Substitutions in a minibinder against a PH domain-containing protein

The target is a PH domain-containing protein from Pseudomonadota: MEKPLIVTLEAAFAGFTFLPWFAWASNSLNPKLILHADHVEYRVLRTRTRPYGEIARVDYRKAPGTENVVLEFHGAKTTFIANTGLVRRAREAITLLHQQGCPLSERAQALLLPSGP

The starting binder has 88 residues: NNGGIEPFNLGGKTYYAQFFNMPSEKEFDKYMAPLAKELEKNLGPEKAKEFKAALAAAKAKTDPKEREKALKEVVMKYAVMLDLKLEQ

Computed backbone of the complex, before any changes:
Amino acid sequence: MEKPLIVTLEAAFAGFTFLPWFAWASNSLNPKLILHADHVEYRVLRTRTRPYGEIARVDYRKAPGTENVVLEFHGAKTTFIANTGLVRRAREAITLLHQQGCPLSERAQALLLPSGP
Amino acid sequence: NNGGIEPFNLGGKTYYAQFFNMPSEKEFDKYMAPLAKELEKNLGPEKAKEFKAALAAAKAKTDPKEREKALKEVVMKYAVMLDLKLEQ
């Protein structure tokens, strides 16, 4: 994985670990999720970067019209939520995050199984 | 049941919220306690008291649709307010 994966997003949101059913944004015109060789780059309001080791958990959340990849970070209550719009995009991103050693939730892991969606 | 994006205004700015199958009333309360705690820590006891009063007013609505709408509005307002403070 030497070329970054630029994940196509419909929108990006911020959330909280203690409110896993809620997300918000002030503007999502330029959402970003880019998986680099040794770090993730993402944006809701401002571009941020974090090494993969700072990702405490990767989750997958589906709702009508959305296919969300959720990043939770060590020592932080805020989360990043990326609506990819397509399950294929979410699966690809989660596969790479898993390959980088990021822990997966049960929902995220289920998405990678052969009988998964 | 709407996983779509819901716009709302706060302080003259438009924000967008998404709810991923909001929990039942019993489970809803368990999520409100940590929100109240973070509001008090970061914005002070007056803001936490304001949040608790708004939550009580929303829960008092007898129509289930009106109650759900009011609960969503309380969450949107105070969660966004908290996150904006944390980003300072």
């Amino acid at each position: 994985m030497e070329k970054p994966l630029i994940v196509t997003l419909e929108a990006a949101f911020a959330g909280f670990t203690f409110l896993p059913w809620f997300a918000w944004a002030s503007n999502s015109l330029n959402p970003k999720l880019i998986l680099h060789a040794d770090h993730v780059e993402y944006r809701v309001l401002r571009t941020r970067t974090r090494p993969y080791g700072e990702i405490a958990r990767v989750d997958y959340r589906k709702a009508p019209g959305t296919e969300n990849v959720v990043l939770e970070f060590h020592g932080a209550k805020t989360t990043f939520i990326a609506n990819t719009g397509l399950v294929r995009r979410a699966r690809e991103a989660i596969t790479l995050l898993h390959q980088q050693g990021c822990p997966l939730s049960e929902r995220a892991q289920a998405l990678l199984l052969p009988s998964g969606p | 049941n709407n996983g779509g994006i819901e716009p709302f205004n706060l302080g003259g700015k438009t924000y967008y919220a998404q709810f991923f199958n909001m929990p039942s009333e019993k489970e809803f309360d368990k999520y409100m306690a940590p929100l109240a705690k973070e509001l008090e820590k970061n914005l002070g006891p007056e803001k936490a008291k304001e949040f608790k009063a708004a939550l009580a007013a929303a829960k008092a609505k007898t129509d289930p649709k009106e109650r759900e709408k009011a609960l969503k509005e309380v969450v949107m307002k105070y969660a966004v307010m908290l996150d904006l403070k944390l980003e300072q």

All structures and binding effects described here are computed predictions, not measurements.

Round 1 tests F28W+L35R, which, per the model, probably lowers affinity sharply. Binder W28 still touches target W21, and binder R35 keeps the contact with target F18 while adding a hydrogen bond to its backbone. However, binder P34 leaves that phenylalanine, and binder D83 loses its hydrogen bond to target W24. Extra bulk or charge may unsettle this aromatic surface, though neither substitution is tested alone.

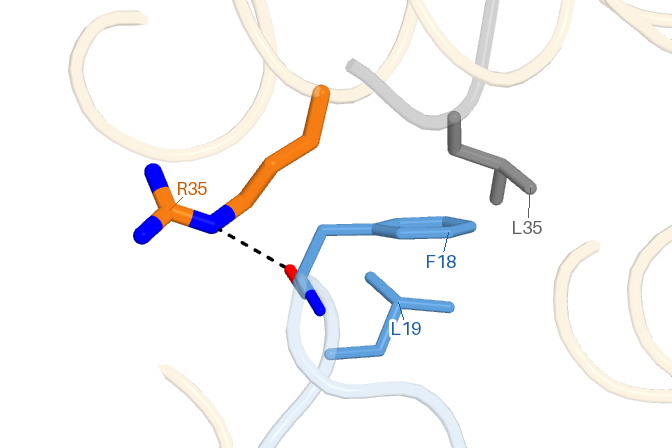
Binder L35R beside target F18 and L19, with the old side chain gray, the new one orange and target residues blue. Throughout, dashed lines are the polar contacts of just the one model drawn; some don't hold up in repeat predictions, and the text doesn't count them.

In round 2, Y31E+D83H does not appreciably alter predicted binding. Binder E31 gives up target P20 but hydrogen-bonds to target W21. Binder H83 keeps the aspartate's contacts and adds target A14 and T78, while binder F20 loses target R61 and N68. These gains and losses may cancel.

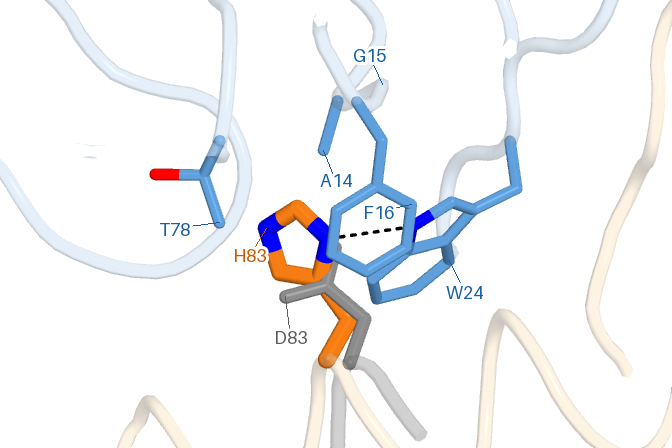
Binder D83H with target A14, F16, W24 and T78.

As a result of Y15W in round 3, predicted affinity is neither gained nor lost. Either ring lies against target W24 and S26, so the larger one seems to add little on the binder's second strand. The starting sequence remains the best design so far.

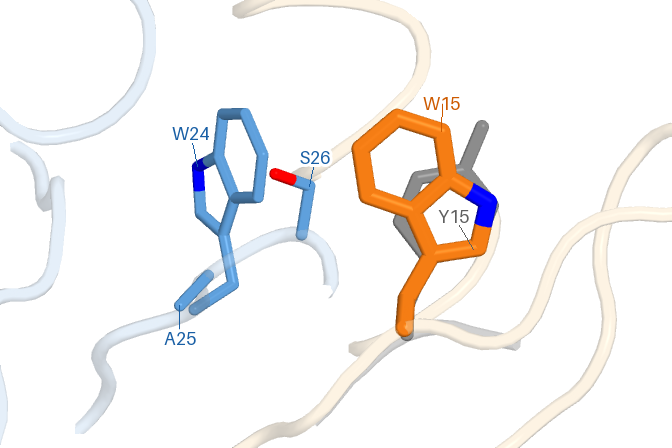
Binder Y15W with target W24, A25 and S26.

In round 4, Q18Y+D83H is expected to improve binding, and both substitutions are carried forward. Binder Y18 keeps the backbone hydrogen bond to target A23 but loses target F13. In the binder's third helix, H83 adds target A14 and T78 without hydrogen-bonding to target W24, and E87 reaches target L45 and R46. This wider helical contact may help, but D83H also appeared in the neutral round 2, so the credit is uncertain.

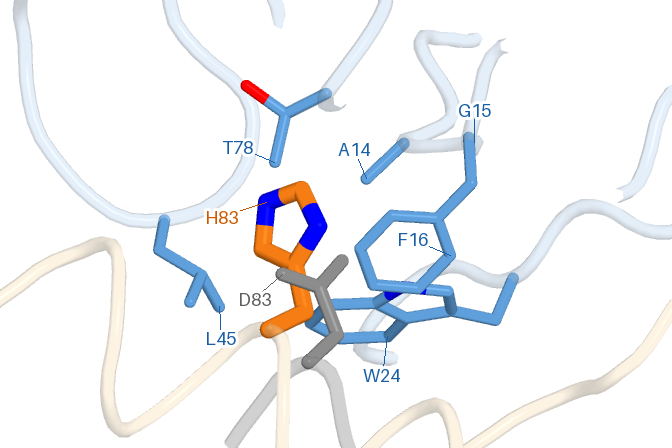
Binder D83H with target A14, F16, W24, L45 and T78.

Round 5 evaluates Y18M, and this binder is predicted to bind more strongly than the best design so far. Methionine preserves the backbone bond and adds side-chain contacts with target F13, A23, A63 and T66. Nearby, binder F20 gains target R61, K62 and N68. A flexible, nonpolar side chain probably fits here better than a rigid ring, and M18 is kept.

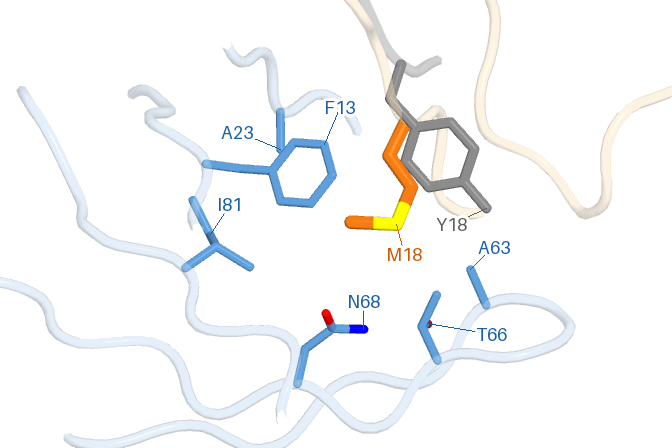
Binder Y18M with target F13, A23, A63 and T66.

Judged against the best design so far, M18Q+P34T in round 6 confers diminished binding in the model. The side chain of binder Q18 reaches only target F13, and binder F20 loses target R61, K62 and N68. Binder T34 touches target F18 as proline did, so removing methionine is the likelier cause.

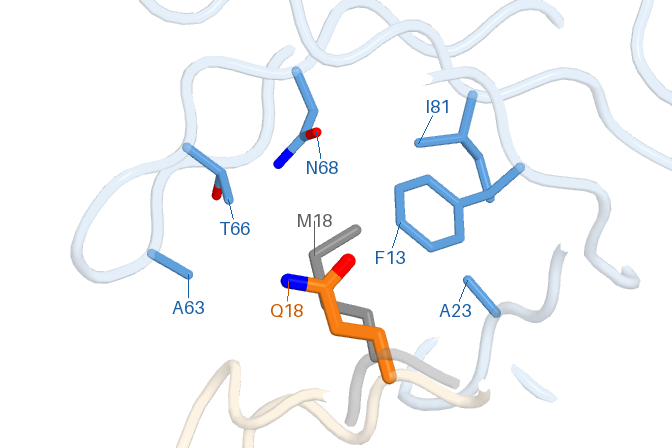
Binder M18Q with target F13, A23, A63 and T66.

Per the model, E38D+L86V in round 7 probably does not alter affinity. Binder D38 loses target F18 but retains the salt bridge to target K77, and binder V86 only grazes target F16 and T78. The lost contacts may be minor, or offset by a new hydrogen bond from binder H83 to target W24.

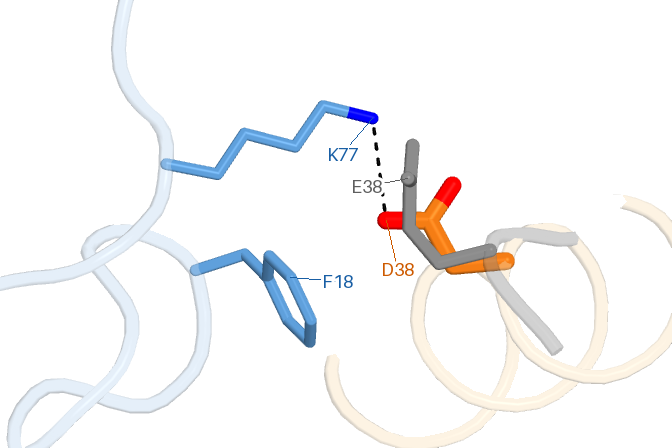
Binder E38D with target F18 and K77.

In round 8, M18Q+F28R reduces predicted binding. Glutamine again gives up most of the methionine's contacts, and binder F20 loses target K62, A63 and N68. Binder R28 also fails to hold target W21 as phenylalanine did. The resemblance to round 6 implicates M18Q, although the arginine may contribute.

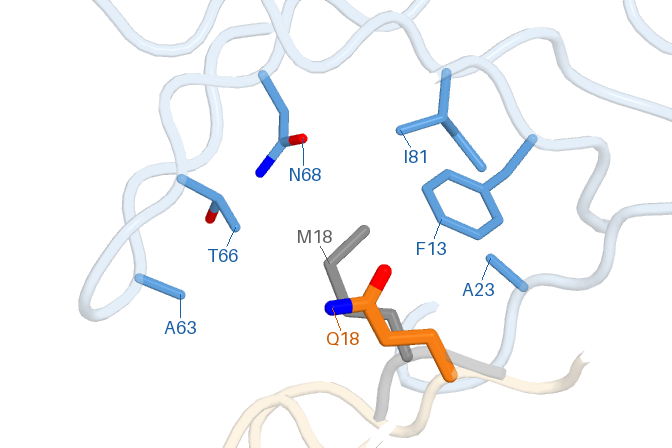
Binder M18Q with target F13, A23, A63, T66 and N68.

With Y15W tried on the newer design in round 9, predicted affinity is neither gained nor lost. Tryptophan again meets the same target residues as tyrosine, W24 and S26, suggesting that either aromatic side chain serves.

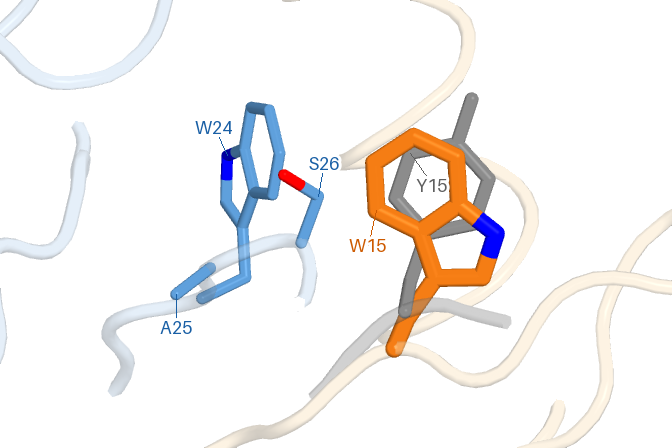
Binder Y15W beside target W24, A25 and S26.

In round 10, G3V+N21W is expected to leave binding about as it is. Both binder loop positions previously only brushed the target. The valine now rests on target P64, and the new tryptophan on target P20 and W21. The contacts do not explain why this brings no benefit.

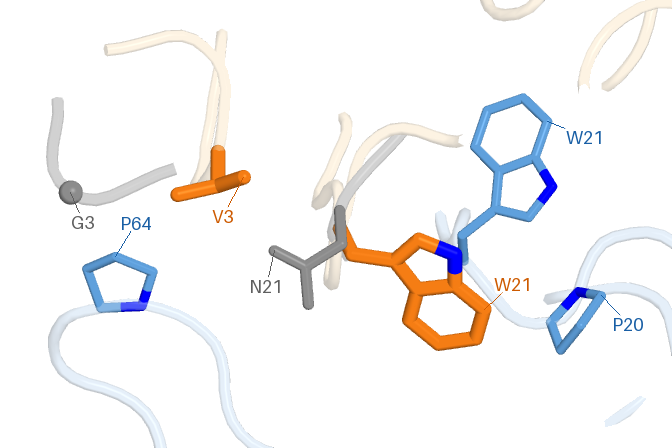
Binder G3V+N21W with target P20, W21 and P64.

Round 11 evaluates P34L+L84V, and this binder is modelled to bind about as strongly as the best design so far. Binder L34 takes over the proline's contact with target F18, while binder V84 loses an already faint contact with target W24. Both positions appear tolerant.

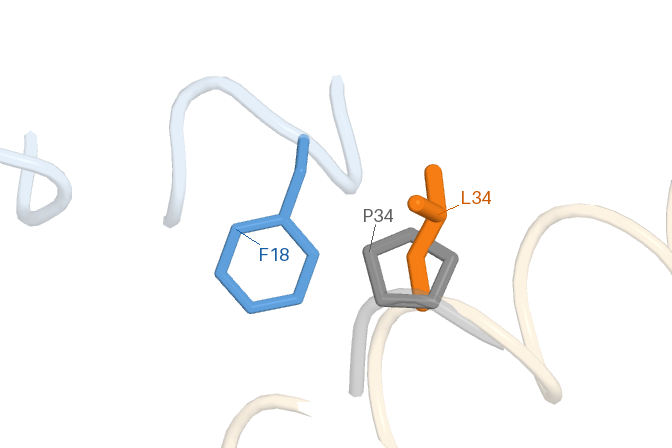
Binder P34L with target F18.

Judged against the best design so far, F28K in round 12 confers essentially no change in predicted binding. Lysine still lies against target W21, plausibly through the nonpolar part of its side chain, so a ring seems unnecessary here. The round 5 design remains in place.

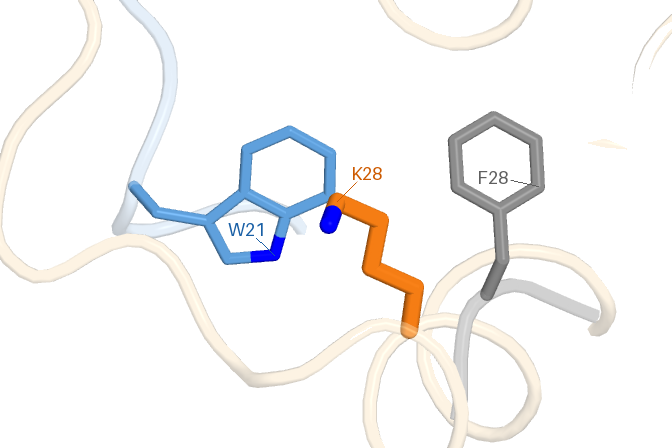
Binder F28K with target W21.

Per the model, G3A+H83D in round 13 probably boosts affinity, and both substitutions are kept. Binder A3, like glycine, only skims target P64. The restored binder D83 gives up target A14 and T78 but recovers its hydrogen bond to target W24. That bond may be worth more than the histidine's broader contact, although an effect of alanine on the loop cannot be excluded.

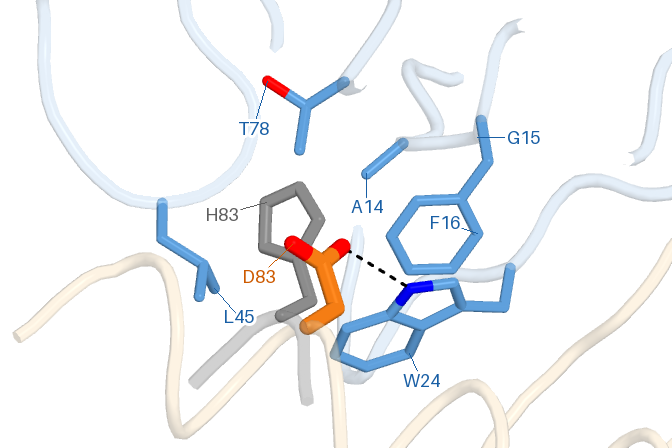
Binder H83D with target A14, F16, W24 and T78.

In round 14, M22V+D83L reduces predicted binding. Binder V22 maintains the contact with target W21. Binder L83 adds target A14 and G15, but its side chain cannot hydrogen-bond to target W24. This again suggests that a polar partner for that tryptophan matters more than extra coverage, though M22V may share the cost.

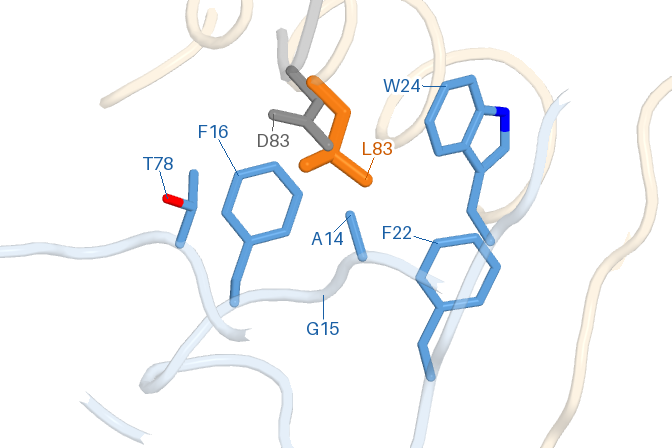
Binder D83L with target A14, G15, F16 and W24.

As a result of F20D in round 15, much predicted affinity is lost. From its loop, binder F20 touched target W21, A23, R61, K62, A63 and N68, whereas aspartate keeps only the backbone hydrogen bond to target W21. Binder G4 also loses its backbone bond to target P64. Despite its two basic residues, this site appears to favor a large nonpolar ring over a small acid.

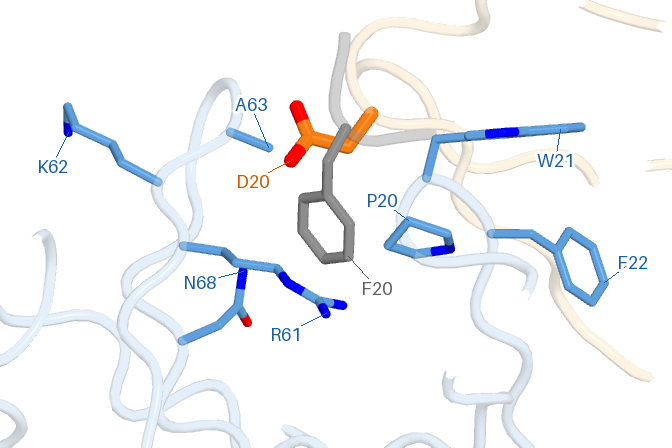
Binder F20D with target W21, R61, K62, A63 and N68.

In round 16, Y16L+Y31L is expected to weaken binding greatly. Binder L16 preserves the backbone bond to target A25, but binder L31 loses target L19 and P20, keeping only W21. Reduced coverage of this target loop may be responsible. Glutamate at binder position 31 was tolerated in round 2, however, perhaps through its hydrogen bond, and Y16L could also be costly.

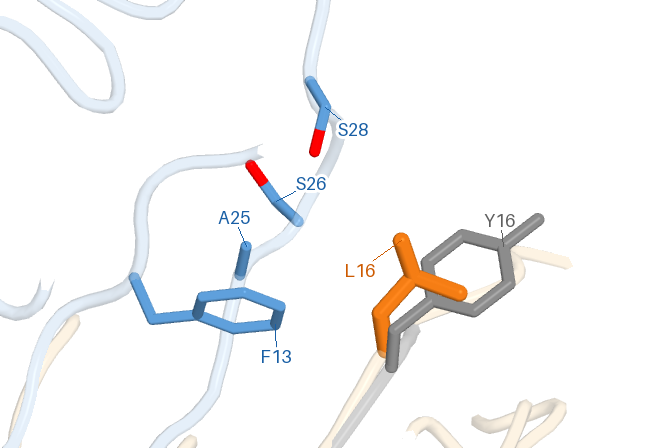
Binder Y16L with target F13, A25, S26 and S28.

Round 17 evaluates K13H+F19A, and this binder is predicted to bind far more weakly than the best design so far. Binder position 13 stays at the margin, near target S26. Binder A19 scarcely reaches target W21 and F22, which the phenylalanine covered, and binder G4 and I5 lose contacts too. Removing the ring from this aromatic cluster is the likelier cause.

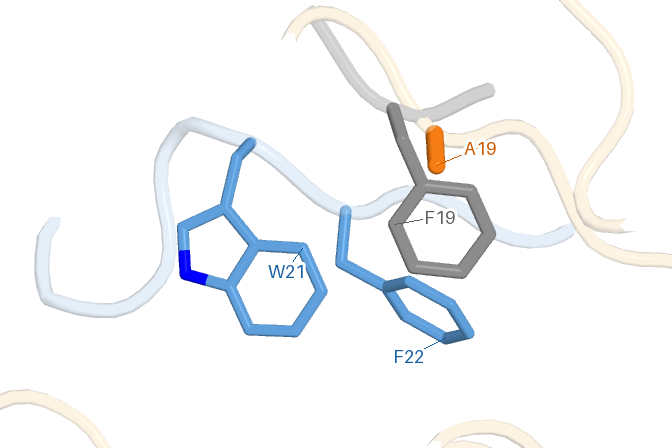
Binder F19A with target W21 and F22.

The best design overall comes from round 13. It differs from the start by G3A+Q18M and is predicted to bind far better, with a confidently modelled interface.

Its sequence is: NNAGIEPFNLGGKTYYAMFFNMPSEKEFDKYMAPLAKELEKNLGPEKAKEFKAALAAAKAKTDPKEREKALKEVVMKYAVMLDLKLEQ

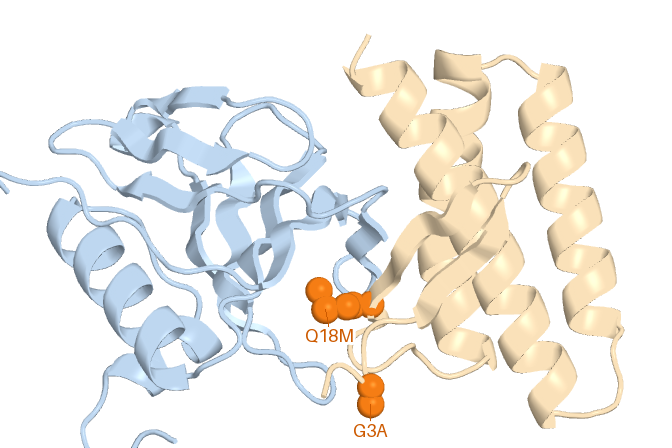
The final complex, with the target pale blue, the binder pale orange and the side chains changed by G3A+Q18M as orange spheres.

The predictions favor a binder that pairs its backbone with target W21, A23 and A25 and surrounds the neighbouring aromatic residues with nonpolar side chains. Single substitutions give the clearest support to a flexible methionine at binder position 18, near target F13 and T66, and a phenylalanine at position 20, reaching toward target R61 and N68. Paired substitutions suggest, less firmly, keeping binder F19 against target W21 and F22, binder Y31 on the target loop around P20, binder L35 on target F18, and binder D83 as a hydrogen-bond acceptor for target W24.

Binder positions 15, 34, 38, 84 and 86 each tolerate a replacement without predicted gain, as does position 28 with lysine. The predictions disfavor a small acid at binder position 20 and, with less certainty, glutamine at 18, alanine at 19, arginine at 35 and leucine at 31 or 83. Added contact alone does not reliably improve predicted binding to this target.